# Recognition of a Sinomicrobium cytochrome c by a helical minibinder

The target was a cytochrome c from Sinomicrobium: MVTACKNSAEKKDTKMSVTTGEDGTKPGERKQESTSYPEGEKIYRQYCATCHQANGSGVPNLNPPLHKTDYVTGDKTRLIAIVLNGSDSGLEVNGQTYANVMPPHGFLDDRQVAQVLSYIRTSFGNTAGPVAKEEVRAVRDSK

The starting binder had 92 residues: SHSKMFNILIKYYKDMVEKMKEMGGEAPEDVKDKLEKGEITPEELIKGAEKSIKLLKKQLKEVKKAKDEPKITMAKMLINMNENLKKLLEKQ

In silico complex, binder last:
């Protein structure tokens, strides 16, 4: 299988997203789920996957996972702020500390941030709700 | 053979090298074959990370002149990632 996976099987127009794609995939596996947010997935691959990995597993001790963590599935305002402004130090996620600091991604516009966070919140085994660009705008304007 | 953790770190470093190439910068050539084969030692990975940091600092100057904010962010991020990878490996 030497085909370029970056271009595979985007289902942008599908109203019937694959929301029932249960799998037994453990954290750390490289399986990629179908998505309702193909633009978000593209942004994730471009700016996020090097640290958090394509499957959202993170890297032990270095980069936190994105699977069912309070940061990802909890308060949207906090999540948006971390993406826009980064963090000042390594975060503690699920009782573990990670060395790498999340850089600011304020160069992404409101729609791009909404798309990538909607992708993250509905991927890697997460079933959280999407993020609207207006929610991103509100956080960006609250400074 | 390598431990499970070390195999994760090899893949992590390999992904960083691929990102360096995507940004249009130089990437370490002397470890390329060993990365592809998974035949790299911890000491060689540390040296690879050191080389990547030097190349990334050079590229950072260029992308700052171009005022390419996404690439500036990515280069700074990759430098920090390689520094922490090196520190983690040196604790072994």
């Amino acid at each position: 299988m030497v085909t370029a996976c970056k271009n595979s099987a985007e289902k942008k127009d599908t109203k019937m997203s694959v929301t029932t794609g249960e799998d037994g995939t453990k954290p750390g596996e490289r399986k990629q789920e179908s998505t309702s947010y193909p633009e978000g997935e593209k942004i994730y691959r471009q700016y996020c996957a090097t640290c958090h990995q394509a499957n959202g597993s993170g890297v032990p001790n270095l980069n936190p996972p994105l699977h069912k963590t309070d940061y990802v599935t909890g308060d949207k305002t906090r999540l948006i702020a971390i993406v826009l402004n980064g963090s000042d130090s390594g975060l503690e996620v699920n009782g573990q500390t990670y060395a790498n600091v999340m850089p600011p991604h304020g160069f992404l516009d409101d729609r791009q941030v909404a798309q990538v966070l909607s992708y993250i919140r509905t991927s890697f085994g997460n079933t959280a709700g999407p993020v609207a660009k207006e929610e991103v705008r509100a956080v960006r304007d609250s400074k | 053979s390598h431990s499970k953790m070390f195999n994760i770190l090899i893949k992590y470093y390999k992904d960083m090298v691929e990102k360096m190439k995507e940004m249009g910068g130089e990437a370490p050539e002397d470890v390329k074959d060993k990365l592809e084969k998974g035949e790299i030692t911890p000491e060689e990975l540390i040296k690879g990370a050191e080389k990547s940091i030097k190349l990334l600092k050079k590229q950072l100057k260029e992308v700052k002149k171009a005022k390419d904010e996404p690439k500036i962010t990515m280069a700074k991020m990759l430098i920090n990632m390689n520094e922490n990878l090196k520190k983690l490996l040196e604790k072994q």

The site on the target combined a helical segment, bearing Gln46, Tyr47, Thr50 and Cys51, with loops that included Gln53, Val59 to Asn63, and Ala99 to Phe107. Binder helix 1 ran from the target's Pro60 toward its Gln46. Along the way, binder Tyr12 lay against target Val59 and Leu62 and hydrogen-bonded to Asn63 and Asn100. Binder helix 4 stretched from the target's Tyr47 and Phe107, past Cys51 and Pro103, to Asn61 and Leu62.

Nothing was measured in the laboratory; all structures and outcomes were computed. Each mutant was made from, and compared with, the best design up to that point, called the reference.

## Helix 1 and the start of helix 4

In the K19N mutant, the predicted interaction with the target was weakened. Binder Lys19, on helix 1, had donated a hydrogen bond to the backbone of target Gln46, whereas the shorter asparagine bonded to Thr50. The new bond apparently did not make up for losing the reach or charge of lysine, and the starting design remained the reference.

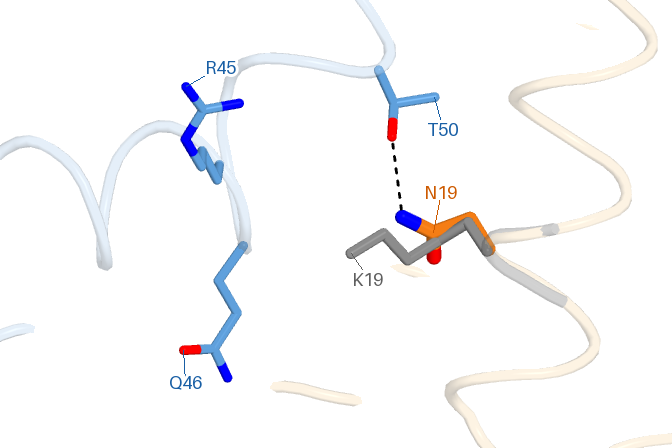
K19N beside target Arg45, Gln46 and Thr50, with the old side chain in gray, the new one in orange and target residues in blue. Throughout, dashed lines are the polar contacts of just the one model drawn; the text counts only contacts that most of the models share.

With M74Y, computed target engagement was comparable to that of the reference. Binder Met74, on helix 4, had rested against target Tyr47. The tyrosine hydrogen-bonded to the Tyr47 backbone and to His105 and lay against His105 and Phe107, while binder Pro70 lost contact with Tyr47. Gains and losses may have cancelled, and methionine was kept.

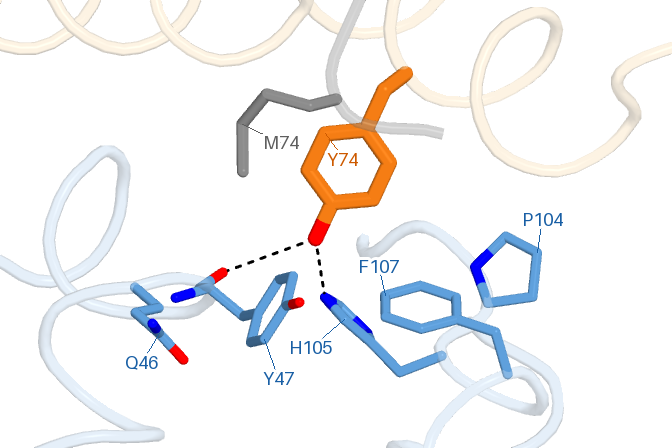
M74Y with target Gln46, Tyr47, Pro104, His105 and Phe107.

Predicted binding strength for M5V seemed level with the reference. Binder Met5, early in helix 1, had leaned on target Pro60, but the shorter valine found no lasting partner. This peripheral contact therefore appeared dispensable, although the substitution was not adopted.

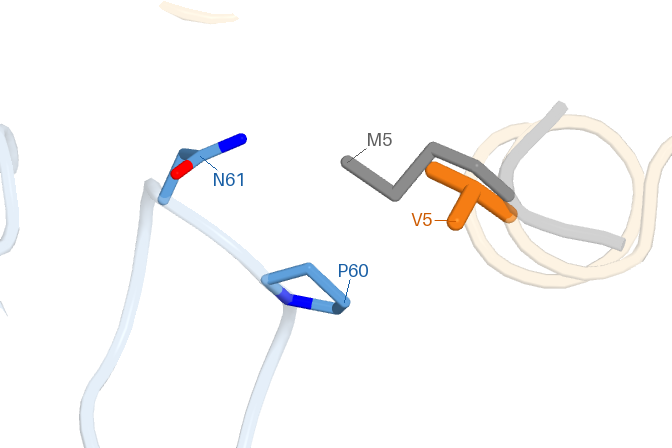
M5V near target Pro60 and Asn61.

M16L was predicted to impair binding. Binder Met16, on helix 1, had only grazed target Thr50, and leucine made no stable contact, yet the binder shifted on the target. Its Pro70 left Tyr47 and Phe107, its Thr73 left Pro103, and its Leu85 met Leu62. The branched side chain may have altered how the binder's helices sat together, with consequences far from the substitution.

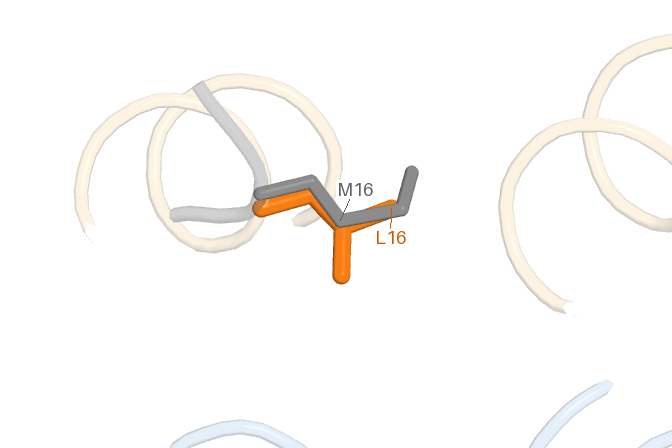
M16L, with the old binder laid onto the new pose and no target residue near enough to be drawn.

After D15S, modelled affinity held. Aspartate and serine at this helix 1 position both lay at the edge of contact with target Thr50 and Gln53. The negative charge seemed to matter little there, and the reference was unchanged.

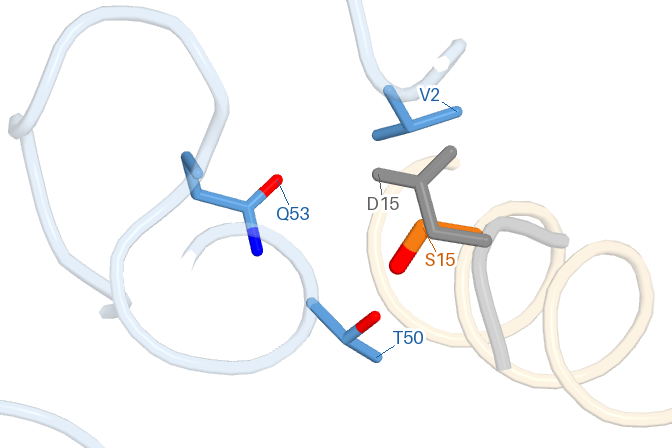
D15S with target Val2, Thr50 and Gln53.

## Helix 4 opposite target Cys51 and Asn100

Given N84T, the mutant was expected to surpass the reference in binding. Binder Asn84 had touched target Ala99 and hydrogen-bonded to Asn100. Threonine kept a bond to Asn100 and fitted against both residues, although binder Leu88 lost contact with target Asn61. A hydroxyl paired with a methyl group probably suited this partly polar, partly nonpolar stretch of loop. The mutant became the reference.

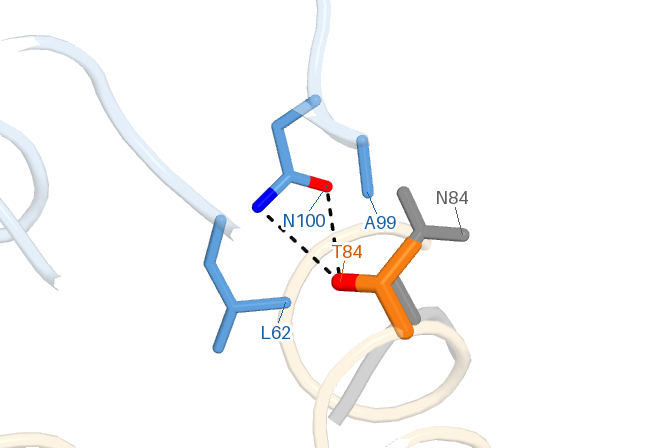
N84T with target Leu62, Ala99 and Asn100.

In the M81S mutant, the predicted interaction was strengthened. Binder Met81 had pressed against target Thr50 and Cys51, whereas serine only brushed Cys51 and Asn100. Its neighbours on helix 4 gained partners: Asn80 hydrogen-bonded to target Asn100, Leu85 met Leu62, and Leu88 regained Asn61. Removing bulk plausibly let the helix settle against the loops. The N84T/M81S design became the reference.

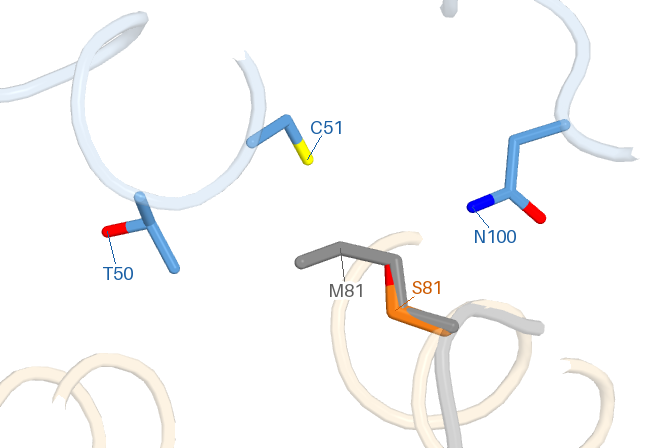
M81S with target Thr50, Cys51 and Asn100.

The effect of S81Q was a large reduction in computed target engagement. Glutamine reached target Cys51 more fully than serine had, but binder Leu85 parted from target Leu62. A long side chain may again have propped up the helix, with the possible added cost of burying an amide that had no hydrogen-bond partner on the target.

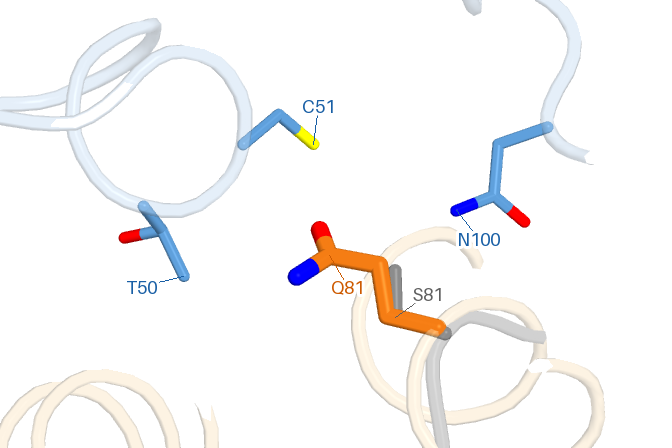
S81Q with target Thr50, Cys51 and Asn100.

## The target helix at Tyr47 and Thr50

Predicted binding strength for M16R was far lower than for the reference. Binder Met16 had made only glancing contact with target Thr50, and the arginine mutant could not be placed reliably on the target. No new contacts could thus be interpreted, though a charge in place of a hydrophobic side chain might have disturbed the binder's own packing.

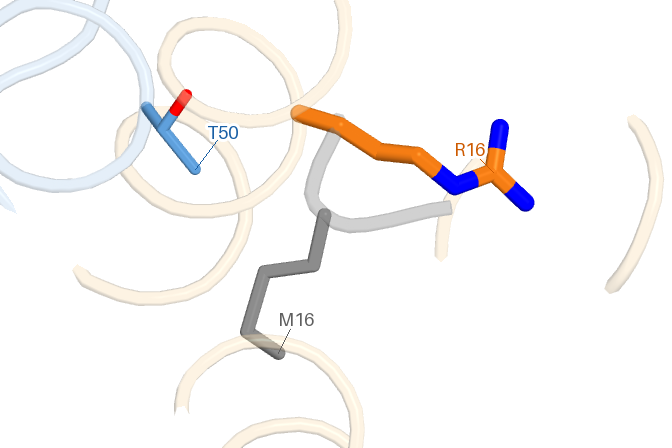
M16R laid onto the earlier design's pose, with target Thr50.

M74E made no appreciable difference to predicted binding. Glutamate lay against target Tyr47 as methionine had, presumably through its methylene groups, and binder Ser81 gained a hydrogen bond to target Asn100. Position 74 thus accommodated nonpolar, aromatic and acidic side chains, and Met74 stayed.

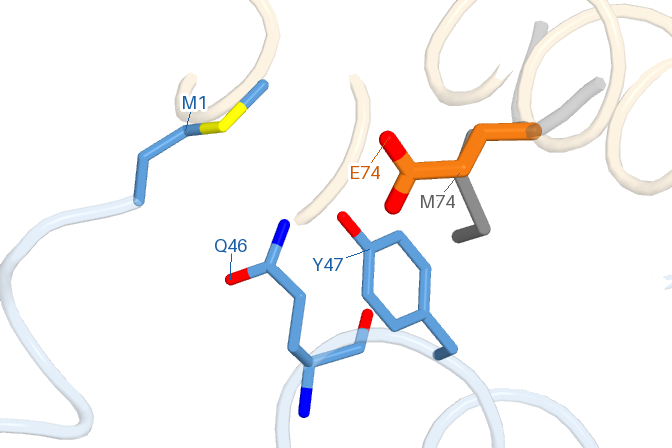
M74E with target Met1, Gln46 and Tyr47.

As a result of M16F, modelled affinity decreased. The ring made fuller contact with target Thr50 than methionine had, and binder Met77 also reached Thr50, but binder Leu85 lost target Leu62. Since leucine, arginine and phenylalanine all fared worse, position 16 seemed to favor the flexible, unbranched and nonpolar chain of methionine.

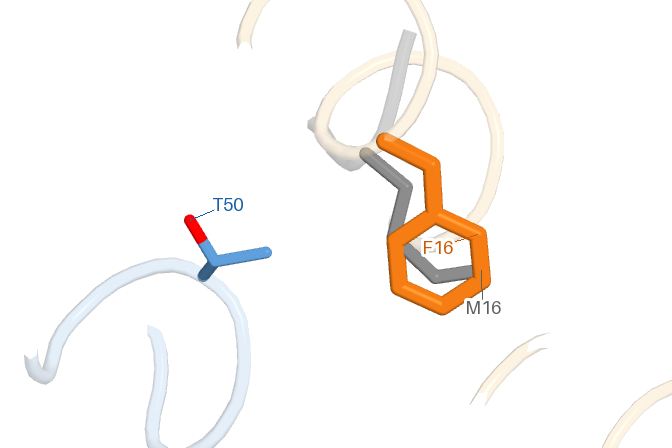
M16F beside target Thr50.

## Along helix 4, between target Ala99 and Phe107

Given T84S, the mutant was expected to equal the reference in binding. Serine preserved the hydrogen bond to target Asn100 but gave up threonine's packing against Ala99 and Asn100, and binder Asn80 lost its own bond to Asn100. This suggested that a short, hydroxyl-bearing side chain mattered more than the methyl group. Thr84 was retained.

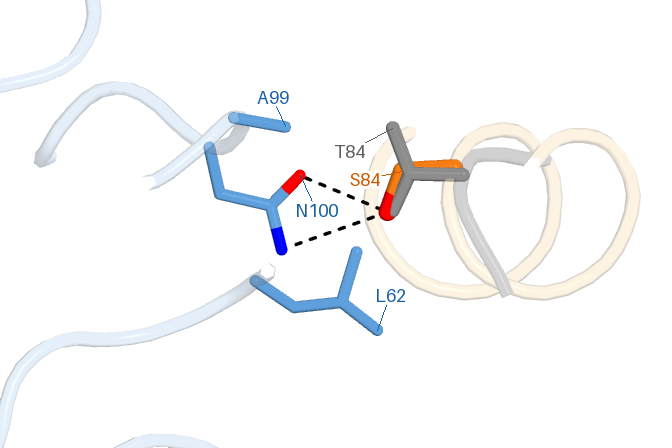
T84S with target Leu62, Ala99 and Asn100.

In the P70D mutant, the computed interaction was weakened. Binder Pro70 had nestled against target Tyr47 and Phe107. Aspartate touched both and added a hydrogen bond to Tyr47, while farther along the helix Ser81 replaced Thr84 as a hydrogen-bond partner of target Asn100. Stripping water from a carboxylate beside aromatic rings probably cost more than the added bond returned.

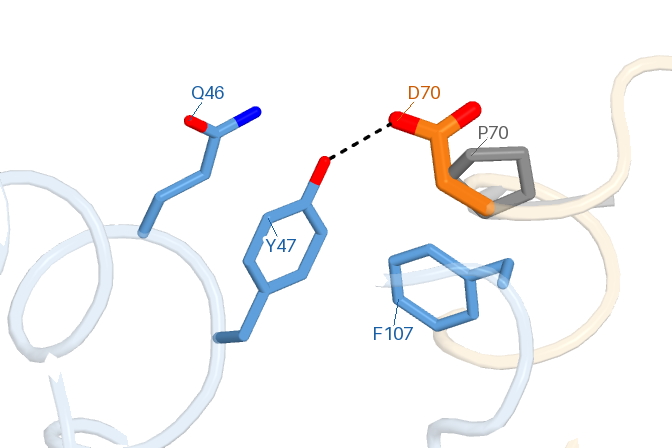
P70D with target Gln46, Tyr47 and Phe107.

N80Y left predicted target engagement comparable to that of the reference. Binder Asn80 had hydrogen-bonded to target Asn100, whereas tyrosine rested on Val101. Binder Thr84 again lost its bond to Asn100 as Ser81 gained one. The trade of a polar contact for a nonpolar one appeared roughly even, and it was not carried forward.

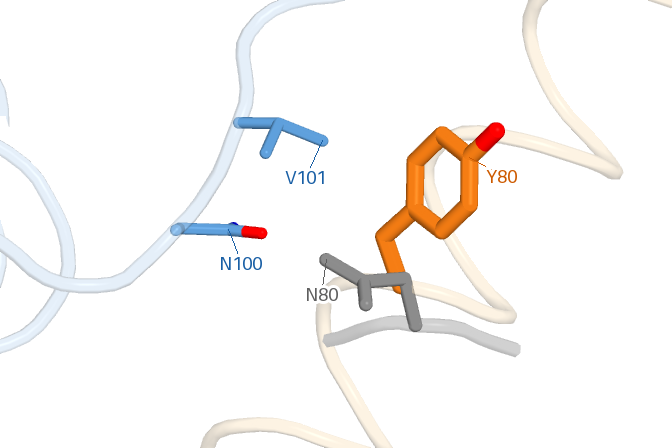
N80Y with target Asn100 and Val101.

## The flanks and centre of the site

Modelled binding strength for I8V seemed level with the reference. Binder Ile8, on helix 1, had sat against target Pro60, while valine, a carbon smaller, only skimmed Val59 and Pro60. As at position 5, loosening the contact with this loop had no evident cost. Ile8 was kept.

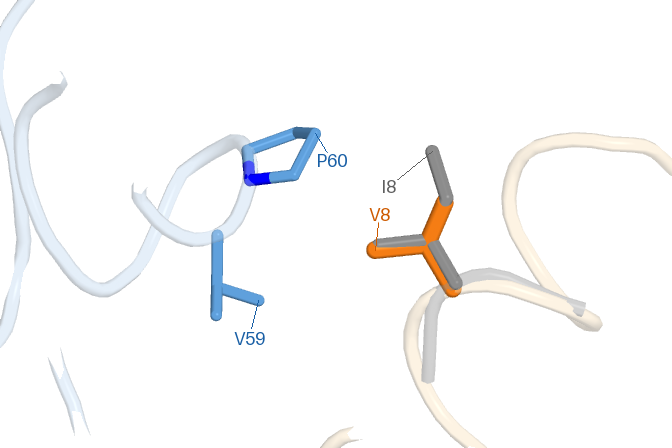
I8V near target Val59 and Pro60.

S81R was predicted to impair binding. Where serine had scarcely reached the target, arginine lay against Cys51 and Asn100 and hydrogen-bonded to Asn63 and the Val101 backbone. However, binder Asn80 lost its bond to Asn100, and binder Leu85 left Leu62. A long residue at 81 again seemed to make contacts at its neighbours' expense. Arginine's hydrogen bonds may explain why it suffered less than the smaller glutamine.

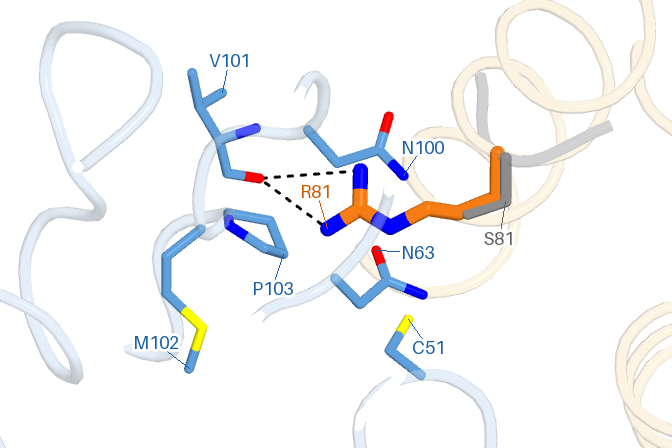
S81R with target Cys51, Asn63, Asn100, Val101, Met102 and Pro103.

As a result of P70L, predicted affinity fell sharply. Proline had fitted against target Tyr47 and Phe107, but no trustworthy arrangement of the complex emerged with leucine, so contacts could not explain the loss. Taken with P70D, the result suggested that proline's compact ring or its constrained backbone near the start of helix 4 mattered, and that hydrophobicity alone was insufficient.

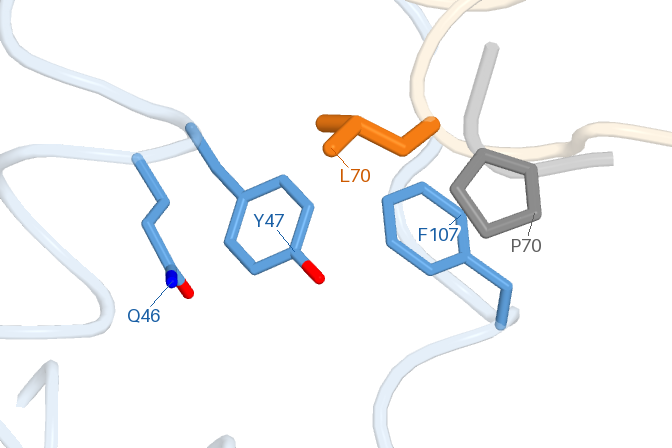
P70L with target Gln46, Tyr47 and Phe107.

K11R made essentially no difference to computed binding. Binder Lys11, on helix 1, had hydrogen-bonded to target Gln53, whereas arginine kept the charge but hardly touched that residue. The bond probably contributed little, as is common where water competes for polar groups, and Lys11 remained.

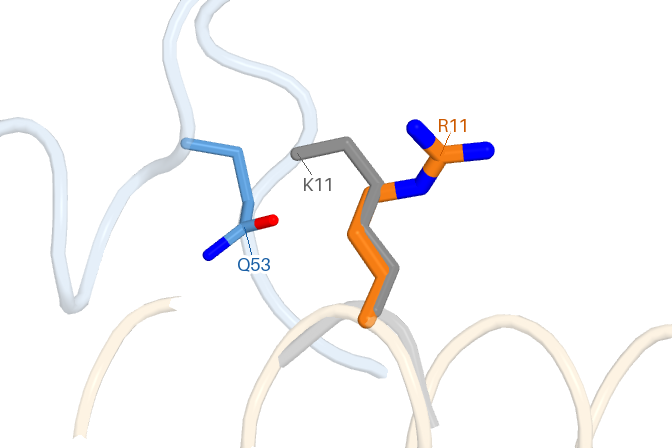
K11R beside target Gln53.

## The interface as a whole

The best design overall carried M81S/N84T: SHSKMFNILIKYYKDMVEKMKEMGGEAPEDVKDKLEKGEITPEELIKGAEKSIKLLKKQLKEVKKAKDEPKITMAKMLINSNETLKKLLEKQ

It was predicted to bind far better than the starting design, and its interface was modelled with confidence.

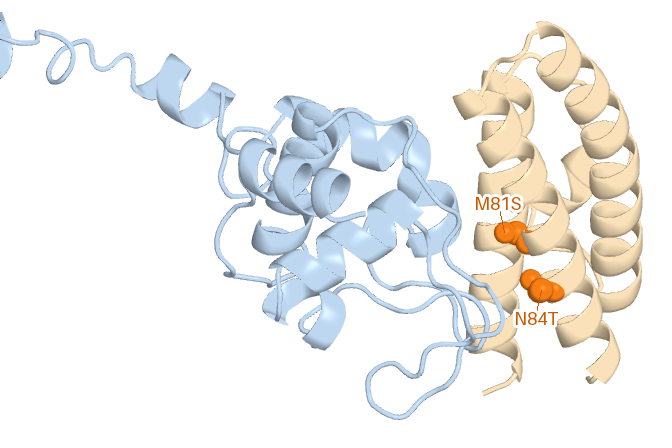
The whole final complex, with the target in pale blue, the binder in pale orange and the M81S/N84T side chains as orange spheres.

The predictions favored a binder whose helix 4 lay along the site from end to end. Binder Pro70, Thr73, Met74 and Met77 covered the largely nonpolar patch of target Tyr47, Cys51, Pro103 and Phe107. Binder Asn80 and Thr84 hydrogen-bonded to target Asn100, while Leu85 and Leu88 met the target loop at Asn61 and Leu62. From helix 1, Tyr12 engaged target Val59, Leu62 and Asn63, and Lys19 reached the Gln46 backbone. The roles of binder Tyr12, Thr73, Met77, Leu85 and Leu88 rested on modelled contacts alone, since none was substituted.

Among the side chains tried, the predictions favored a small serine at binder position 81, threonine or serine at 84, proline at 70, lysine at 19, and methionine at 16 despite its slight contact with the target. Positions 5, 8, 11, 15, 74 and 80 tolerated the substitutions made. The changes to avoid were long side chains at 81 and replacements of Met16, Lys19 or Pro70, even those that offered a new hydrogen bond or closer local packing.